Mutating a minibinder against a bacterial single-stranded DNA-binding protein

The target was the single-stranded DNA-binding protein of an Erysipelotrichia bacterium.

Target sequence: MISDIVVTGTLGKKINSYLRELIIENFNNLTAKKENFIIPIADWFKNENGKFHNLKEGTFVFIRGRIESEAEIGLYVVAETLEIYSYGHVSSM

Starting binder sequence: MPEPVLNRLIDFIIDFLERLLERGRDLILTGPFRSDEERRFVERLREHFEVRLERRGNEERYYLRRGGRELTLYVLIPNPGFAEVLRALANQ

Predicted structure:
Amino acid sequence: MISDIVVTGTLGKKINSYLRELIIENFNNLTAKKENFIIPIADWFKNENGKFHNLKEGTFVFIRGRIESEAEIGLYVVAETLEIYSYGHVSSM
Amino acid sequence: MPEPVLNRLIDFIIDFLERLLERGRDLILTGPFRSDEERRFVERLREHFEVRLERRGNEERYYLRRGGRELTLYVLIPNPGFAEVLRALANQ
Repeated sequence: MISDIVVTGTLGKKINSYLRELIIENFNNLTAKKENFIIPIADWFKNENGKFHNLKEGTFVFIRGRIESEAEIGLYVVAETLEIYSYGHVSSM
Repeated sequence: MPEPVLNRLIDFIIDFLERLLERGRDLILTGPFRSDEERRFVERLREHFEVRLERRGNEERYYLRRGGRELTLYVLIPNPGFAEVLRALANQ
């Protein structure tokens, strides 16, 4: 079973108390076009009041984590390590 | 993506790959690089690993070897069935 994943994208809206949208821009090398898709993402602690859950929409992130699933939500990513990129500044969580 | 961001992302991925290699774990990477970015990524990977690339439909597989250890990096090519591909790989 493969559950380790790296994703990169921008944080979108809150979905519930611990999940947010991660907007993944994907570049199609055959058509030279960007395509967007969304996956749900949470930090490891799933803390409604935590720093991750309350980052601004549009924050660009690199995420290392694992894939999990829940019956009503389906597949989502739990971030174990995250780096935030903001105009010449990168920080880890 | 801007070159400094790309270089940082490549570092971020390689640091994780080195830890995963030691633990005998594979990795999923979402979103293919643009062709020029992928070339840079492969060049950087080859500084750390022996690399063999194989395309398999909706994914590319990079077989990475170092010191008698091997891991597979699954790079997902974007398509409408992306979530289904992720689920299938996670359940292997």

All structures and binding outcomes here were computed, and none was checked by experiment.

The first trial applied F12Q/P32Y/I77T/L89I to the starting binder, the initial baseline. Phe12, in its first helix, lay against target Val6, Phe62, Ile63, Arg64 and Glu83, while the other three residues only grazed the target. Introduced together, the mutations severely compromised predicted affinity and were discarded. No reliable bound arrangement emerged. Removing a ring from a largely hydrophobic patch was a plausible cause, though it was not isolated.

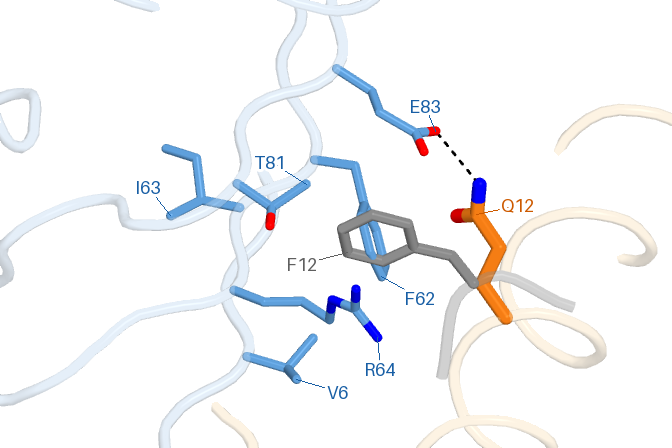
F12Q near target Val6, Phe62 and Arg64, with the old side chain gray, the new one orange and target residues blue. The close-ups each come from a single predicted structure, whose polar contacts are dashed; only those that persist from model to model count as bonds in the text.

R8N replaced a first-helix arginine that rested on target Phe62 and formed a salt bridge with target Glu83. This variant was expected to bind more weakly than the baseline and was dropped. Asn8 only brushed target Phe62 and Tyr85, probably lacking both the reach and the charge to replace arginine.

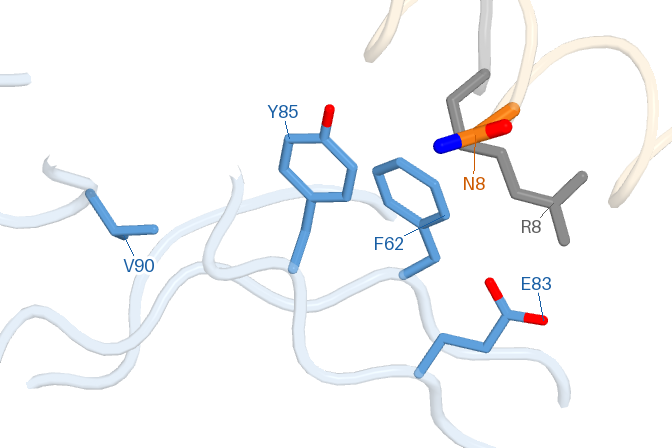
R8N beside target Phe62, Glu83 and Tyr85.

L20H changed a leucine farther along that helix, which touched target Asp4. Following the mutation, predicted binding was sharply reduced, so Leu20 stayed. The complex could not be modelled with confidence, leaving the cause uncertain, but a rigid imidazole ring may have fitted poorly.

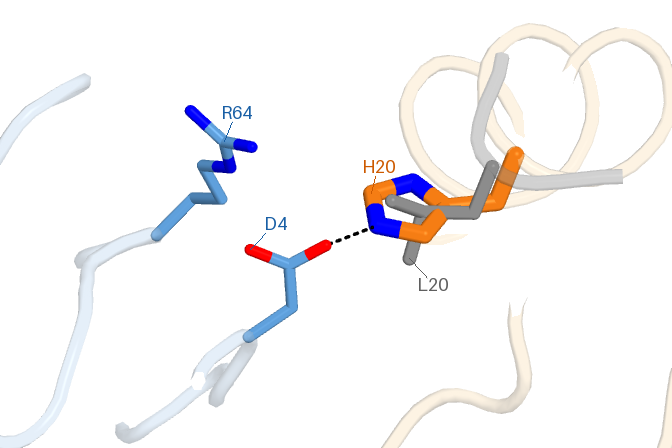
L20H beside target Asp4 and Arg64.

F12W enlarged the binder ring lying on the patch around target Val6 and Phe62. It yielded a binder predicted to grip less firmly than the baseline and was rejected. Trp12 still met target Phe62, Ile63 and Arg64 but lost Val6 and Glu83, and binder Arg8 came away from target Phe62. The site apparently selected for shape as well as hydrophobicity.

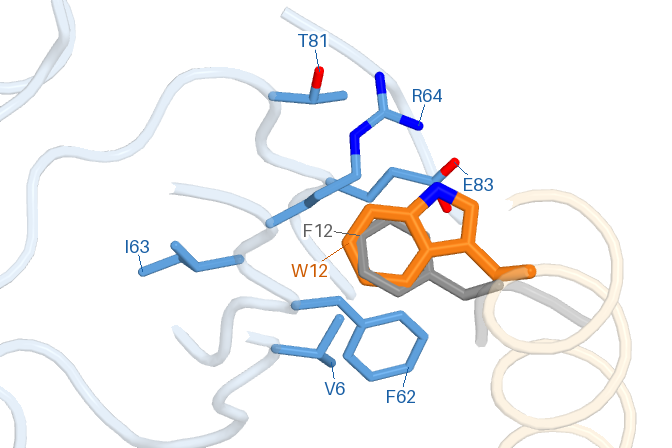
F12W among target Val6, Phe62, Arg64 and Glu83.

Next came F16K/S35L/R87V/A90N. Binder Phe16 had covered target Asp4, Val6 and Arg64, and Ser35 had made a backbone hydrogen bond to target Asn29. In the binder's third helix, Arg87 had grazed target Leu75 and Ala90 had touched target Ile67. The set gave a greatly compromised computed affinity and was abandoned. With no dependable complex to inspect, placing lysine near the positive target Arg64 was only one possible explanation.

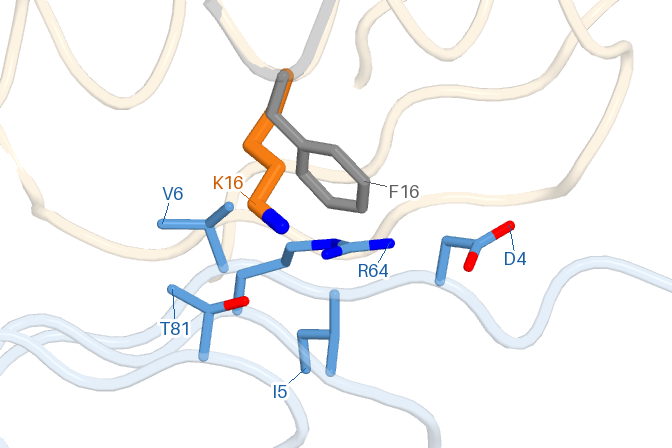
F16K, overlaid on the earlier design's pose, near target Asp4, Val6 and Arg64.

R8Y put an aromatic ring in place of the arginine contacting target Phe62 and Glu83. Binding was expected to be far weaker than the baseline's, and Arg8 was retained. No convincing placement was found. Together with R8N, this suggested that the position benefited from a long, flexible, positive side chain.

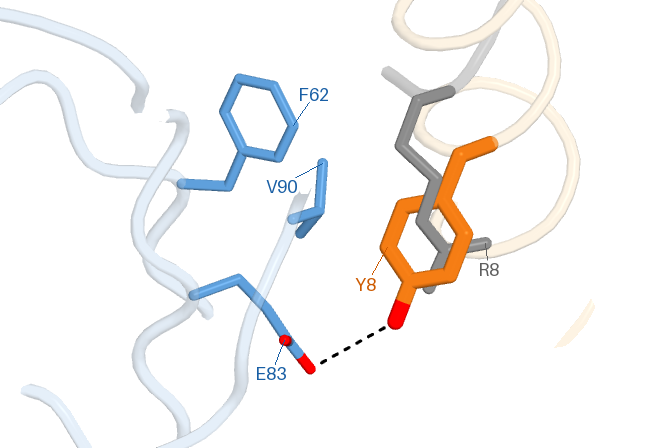
R8Y beside target Phe62 and Glu83.

F16I/L20N/R34I/A90R altered binder Phe16 and Leu20, both against target Asp4, along with Arg34 on target Phe27 and Ala90 on target Ile67. Afterward, modelled binding was essentially unaltered, and the baseline stood. Ile16 touched only target Arg64 and Ile34 had no stable partner, but Asn20 hydrogen-bonded to target Asp4, and new backbone bonds joined binder Arg90 to target Ile2 and binder Thr30 to target Thr8. These bonds may have offset the lost packing.

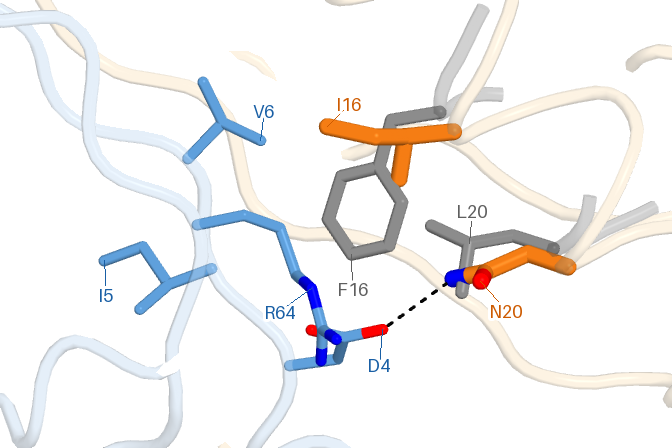
F16I/L20N near target Asp4, Val6 and Arg64.

Y74M replaced a tyrosine in the binder's fourth strand that leaned on target Ile2. The resulting binder was predicted to hold the target much less firmly and was set aside. Met74 made no lasting contact, and binder Asp26 also lost its hold on target Ile2, suggesting that the ring helped organize this corner of the interface.

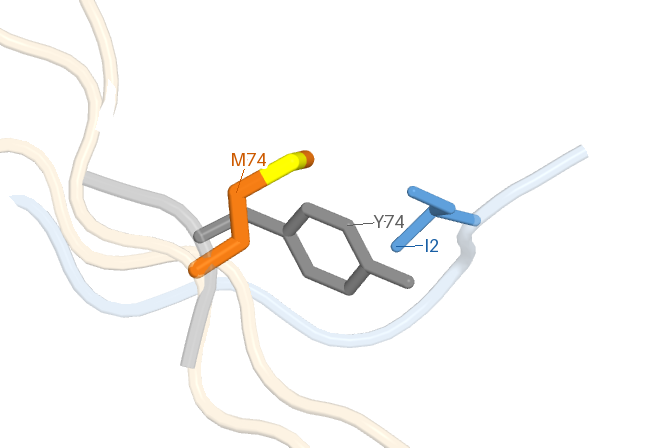
Y74M beside target Ile2.

V5I/F12M/F16Y/L86V changed three first-helix residues that together spanned target Asp4, Val6, Phe62, Arg64 and Tyr85, plus Leu86, which skimmed target Ile5, Ile67 and Leu75. Together they left predicted affinity badly compromised and were not kept. No trustworthy complex was available to assign blame, but several modest changes in shape may have added up to a poor fit.

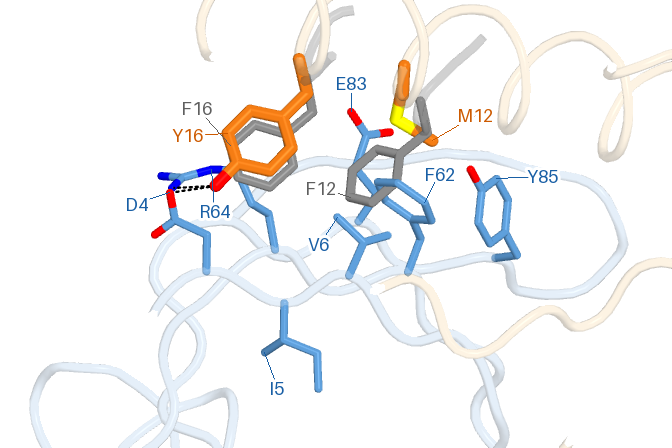
F12M/F16Y near target Asp4, Val6, Phe62 and Arg64.

R19E reversed the charge of a first-helix arginine lying close to target Arg64. This variant was expected to bind more strongly than the baseline, and it became the new baseline. Glu19 formed a salt bridge with target Arg64, so the gain most likely came from turning repulsion into attraction.

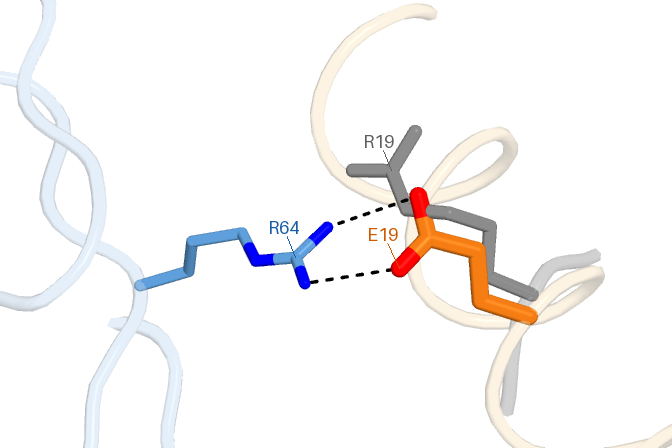
R19E beside target Arg64.

D26Y changed a binder loop residue that sat against target Ile2. Following this mutation, computed binding fell steeply, and Asp26 was kept. Tyr26 made only glancing contact with target Ile2 and Asp4. The loop may have had trouble accommodating a bulky ring, although the contacts alone did not explain so large a drop.

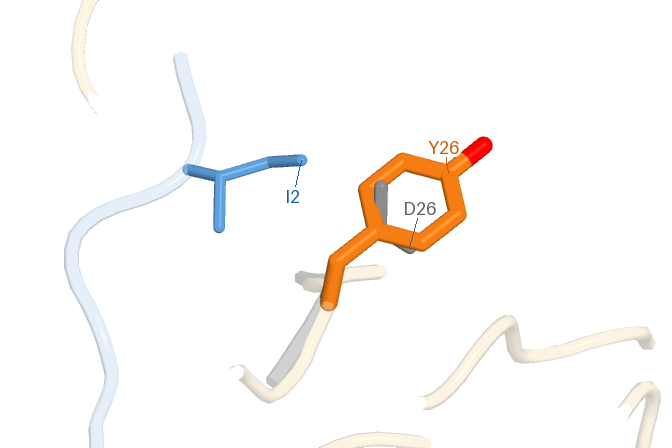
D26Y beside target Ile2.

T30I altered the binder's first strand, where Thr30 shared a backbone hydrogen bond with target Val6 and touched target Val7. It yielded a binder predicted to grip more firmly and was carried forward. Ile30 kept both interactions and also reached target Ile5 and Ile24. Isoleucine shares threonine's strand-friendly beta branching, and its greater nonpolar surface probably suited this hydrophobic cluster.

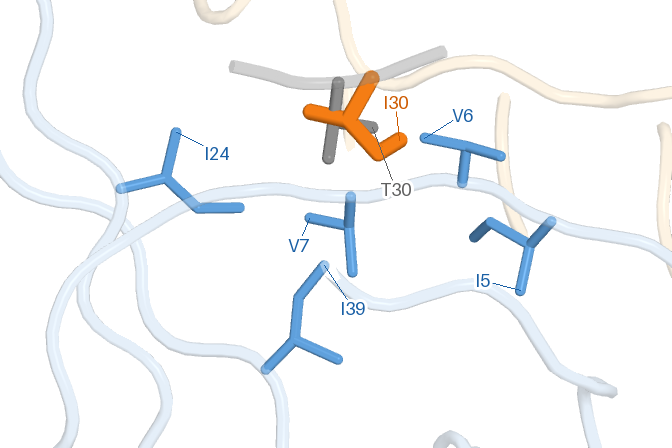
T30I among target Ile5, Val6, Val7 and Ile24.

I30F placed a larger side chain where Ile30 met target Ile5, Val7 and Ile24. Introduced into the binder, it compromised predicted affinity, so Ile30 remained. Phe30 additionally reached target Ile39, but binder Pro78 lost its contact with target Ile24 and its hydrogen bond to target Asn26. The ring seemingly gained its extra contact by crowding a neighboring loop.

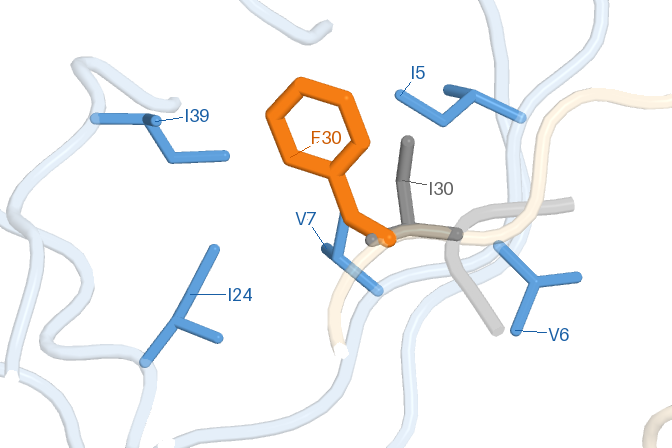
I30F among target Ile5, Val7, Ile24 and Ile39.

R87A trimmed a third-helix arginine that by now rested on target Leu75. Binding was expected to be on par with the baseline's, and the mutation was not adopted in this trial. Ala87 scarcely reached that leucine, implying that the long side chain contributed little.

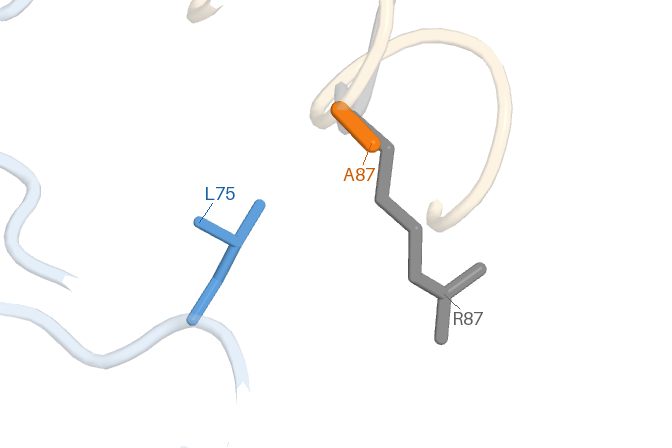
R87A beside target Leu75.

R8M/F12V/Y74Q/N79G replaced the arginine paired with target Glu83, the rings on target Phe62 and Ile2, and a loop asparagine grazing target Phe37. Following these mutations, predicted binding was reduced, and none was kept. The binder shifted, with its first helix picking up target Phe60 while Glu19 lost its bridge to target Arg64, and Gln74 found no steady partner. Losing several anchors at once probably let it slide.

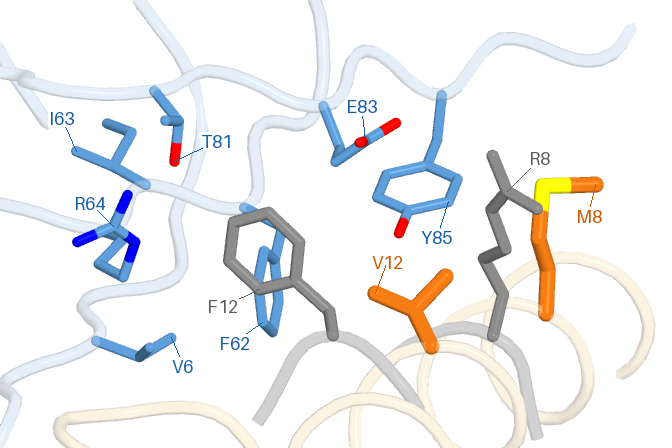
R8M/F12V near target Val6, Phe62, Glu83 and Tyr85.

P80E changed a binder loop proline in light contact with target Glu35 and Phe37. The variant was predicted to grip about as firmly as the baseline, which stayed in place. Glu80 merely brushed target Phe37, consistent with a peripheral position where a charge could face solvent.

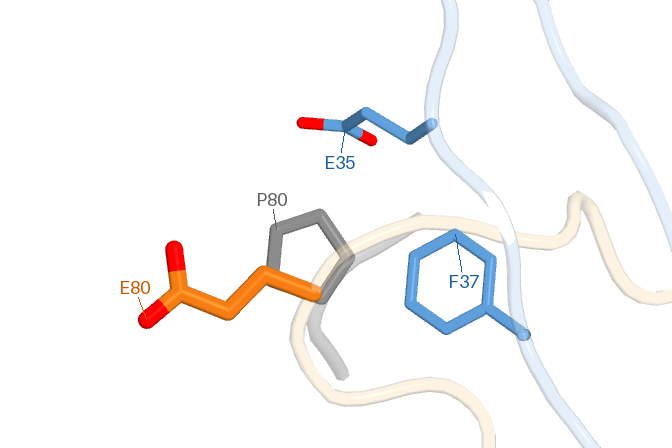
P80E beside target Glu35 and Phe37.

P4Y/G31N/E59I/R87A changed three binder residues with no persistent target contact, plus Arg87 on target Leu75. The combination improved predicted affinity and became the baseline. Tyr4 settled against target Tyr85, Ala87 touched target Leu75, and binder Ala90 traded packing on target Ile67 for a backbone bond with target Ile2. Asn31 and Ile59 stayed out of steady contact. The new aromatic pairing was a plausible contributor, but P4Y was never tested alone.

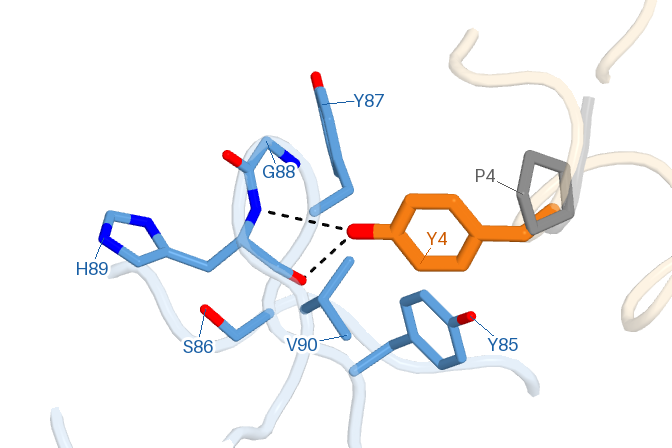
P4Y near target Tyr85, Tyr87 and His89.

F12H/F16S/D26Q/F82S replaced the two binder rings over target Val6 and Arg64, the aspartate on target Ile2, and a third-helix ring on target Phe37. Binding was expected to be far weaker than the baseline's, and the set was rejected. His12 only skimmed target Phe62 and Glu83. Ser16 and Gln26 hydrogen-bonded to target Arg64 and Ser3, respectively, but this apparently could not repay the lost hydrophobic packing.

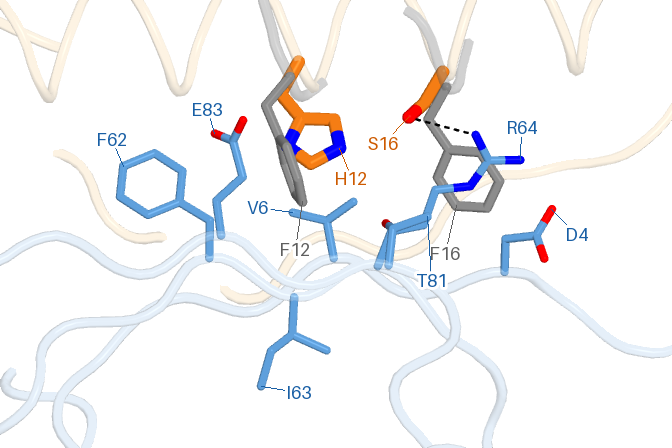
F12H/F16S near target Asp4, Val6, Phe62 and Arg64.

The best design overall carried P4Y/R19E/T30I/G31N/E59I/R87A. It was predicted to bind far better than the starting binder, with a confidently modelled interface.

Final binder sequence: MPEYVLNRLIDFIIDFLEELLERGRDLILINPFRSDEERRFVERLREHFEVRLERRGNIERYYLRRGGRELTLYVLIPNPGFAEVLAALANQ

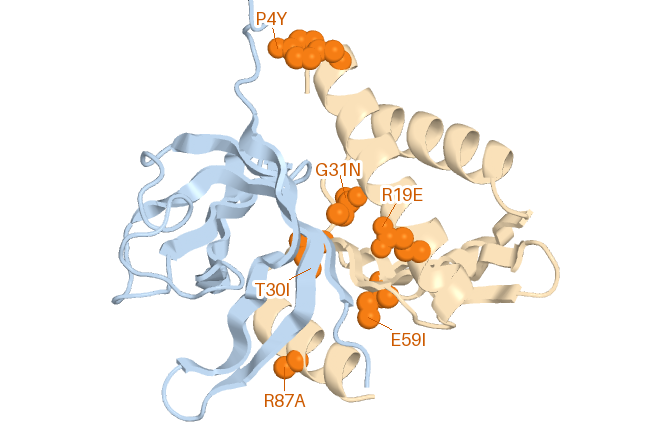
The final complex, with the target pale blue, the binder pale orange and side chains that differ from the start as orange spheres.

The predictions favored a binder that paired a strand with the target's first strand and laid a helix alongside it. Binder Ile28 and Ile30 supplied backbone hydrogen bonds at target Asp4 and Val6, with Leu27 and Leu29 adding nonpolar packing. At position 30, a medium, branched hydrophobe suited target Ile5, Val7 and Ile24 better than threonine or phenylalanine. On the helix, the favored residues were phenylalanine at 12 over target Val6 and Phe62, arginine at 8 opposite target Glu83, and glutamate at 19 opposite target Arg64. Tyrosine at 4 may have helped through target Tyr85, and binder Asp26 and Tyr74 were best retained around target Ile2.

Binder positions 80 and 87 tolerated the single mutations tried, while Phe16 and Leu20 gave way to isoleucine and asparagine without net cost in one combination. The predictions argued against a positive charge at 19, histidine at 20, bulkier rings at 12, 26 or 30, removing Arg8 or Tyr74, and exchanging the central aromatic residues for polar ones.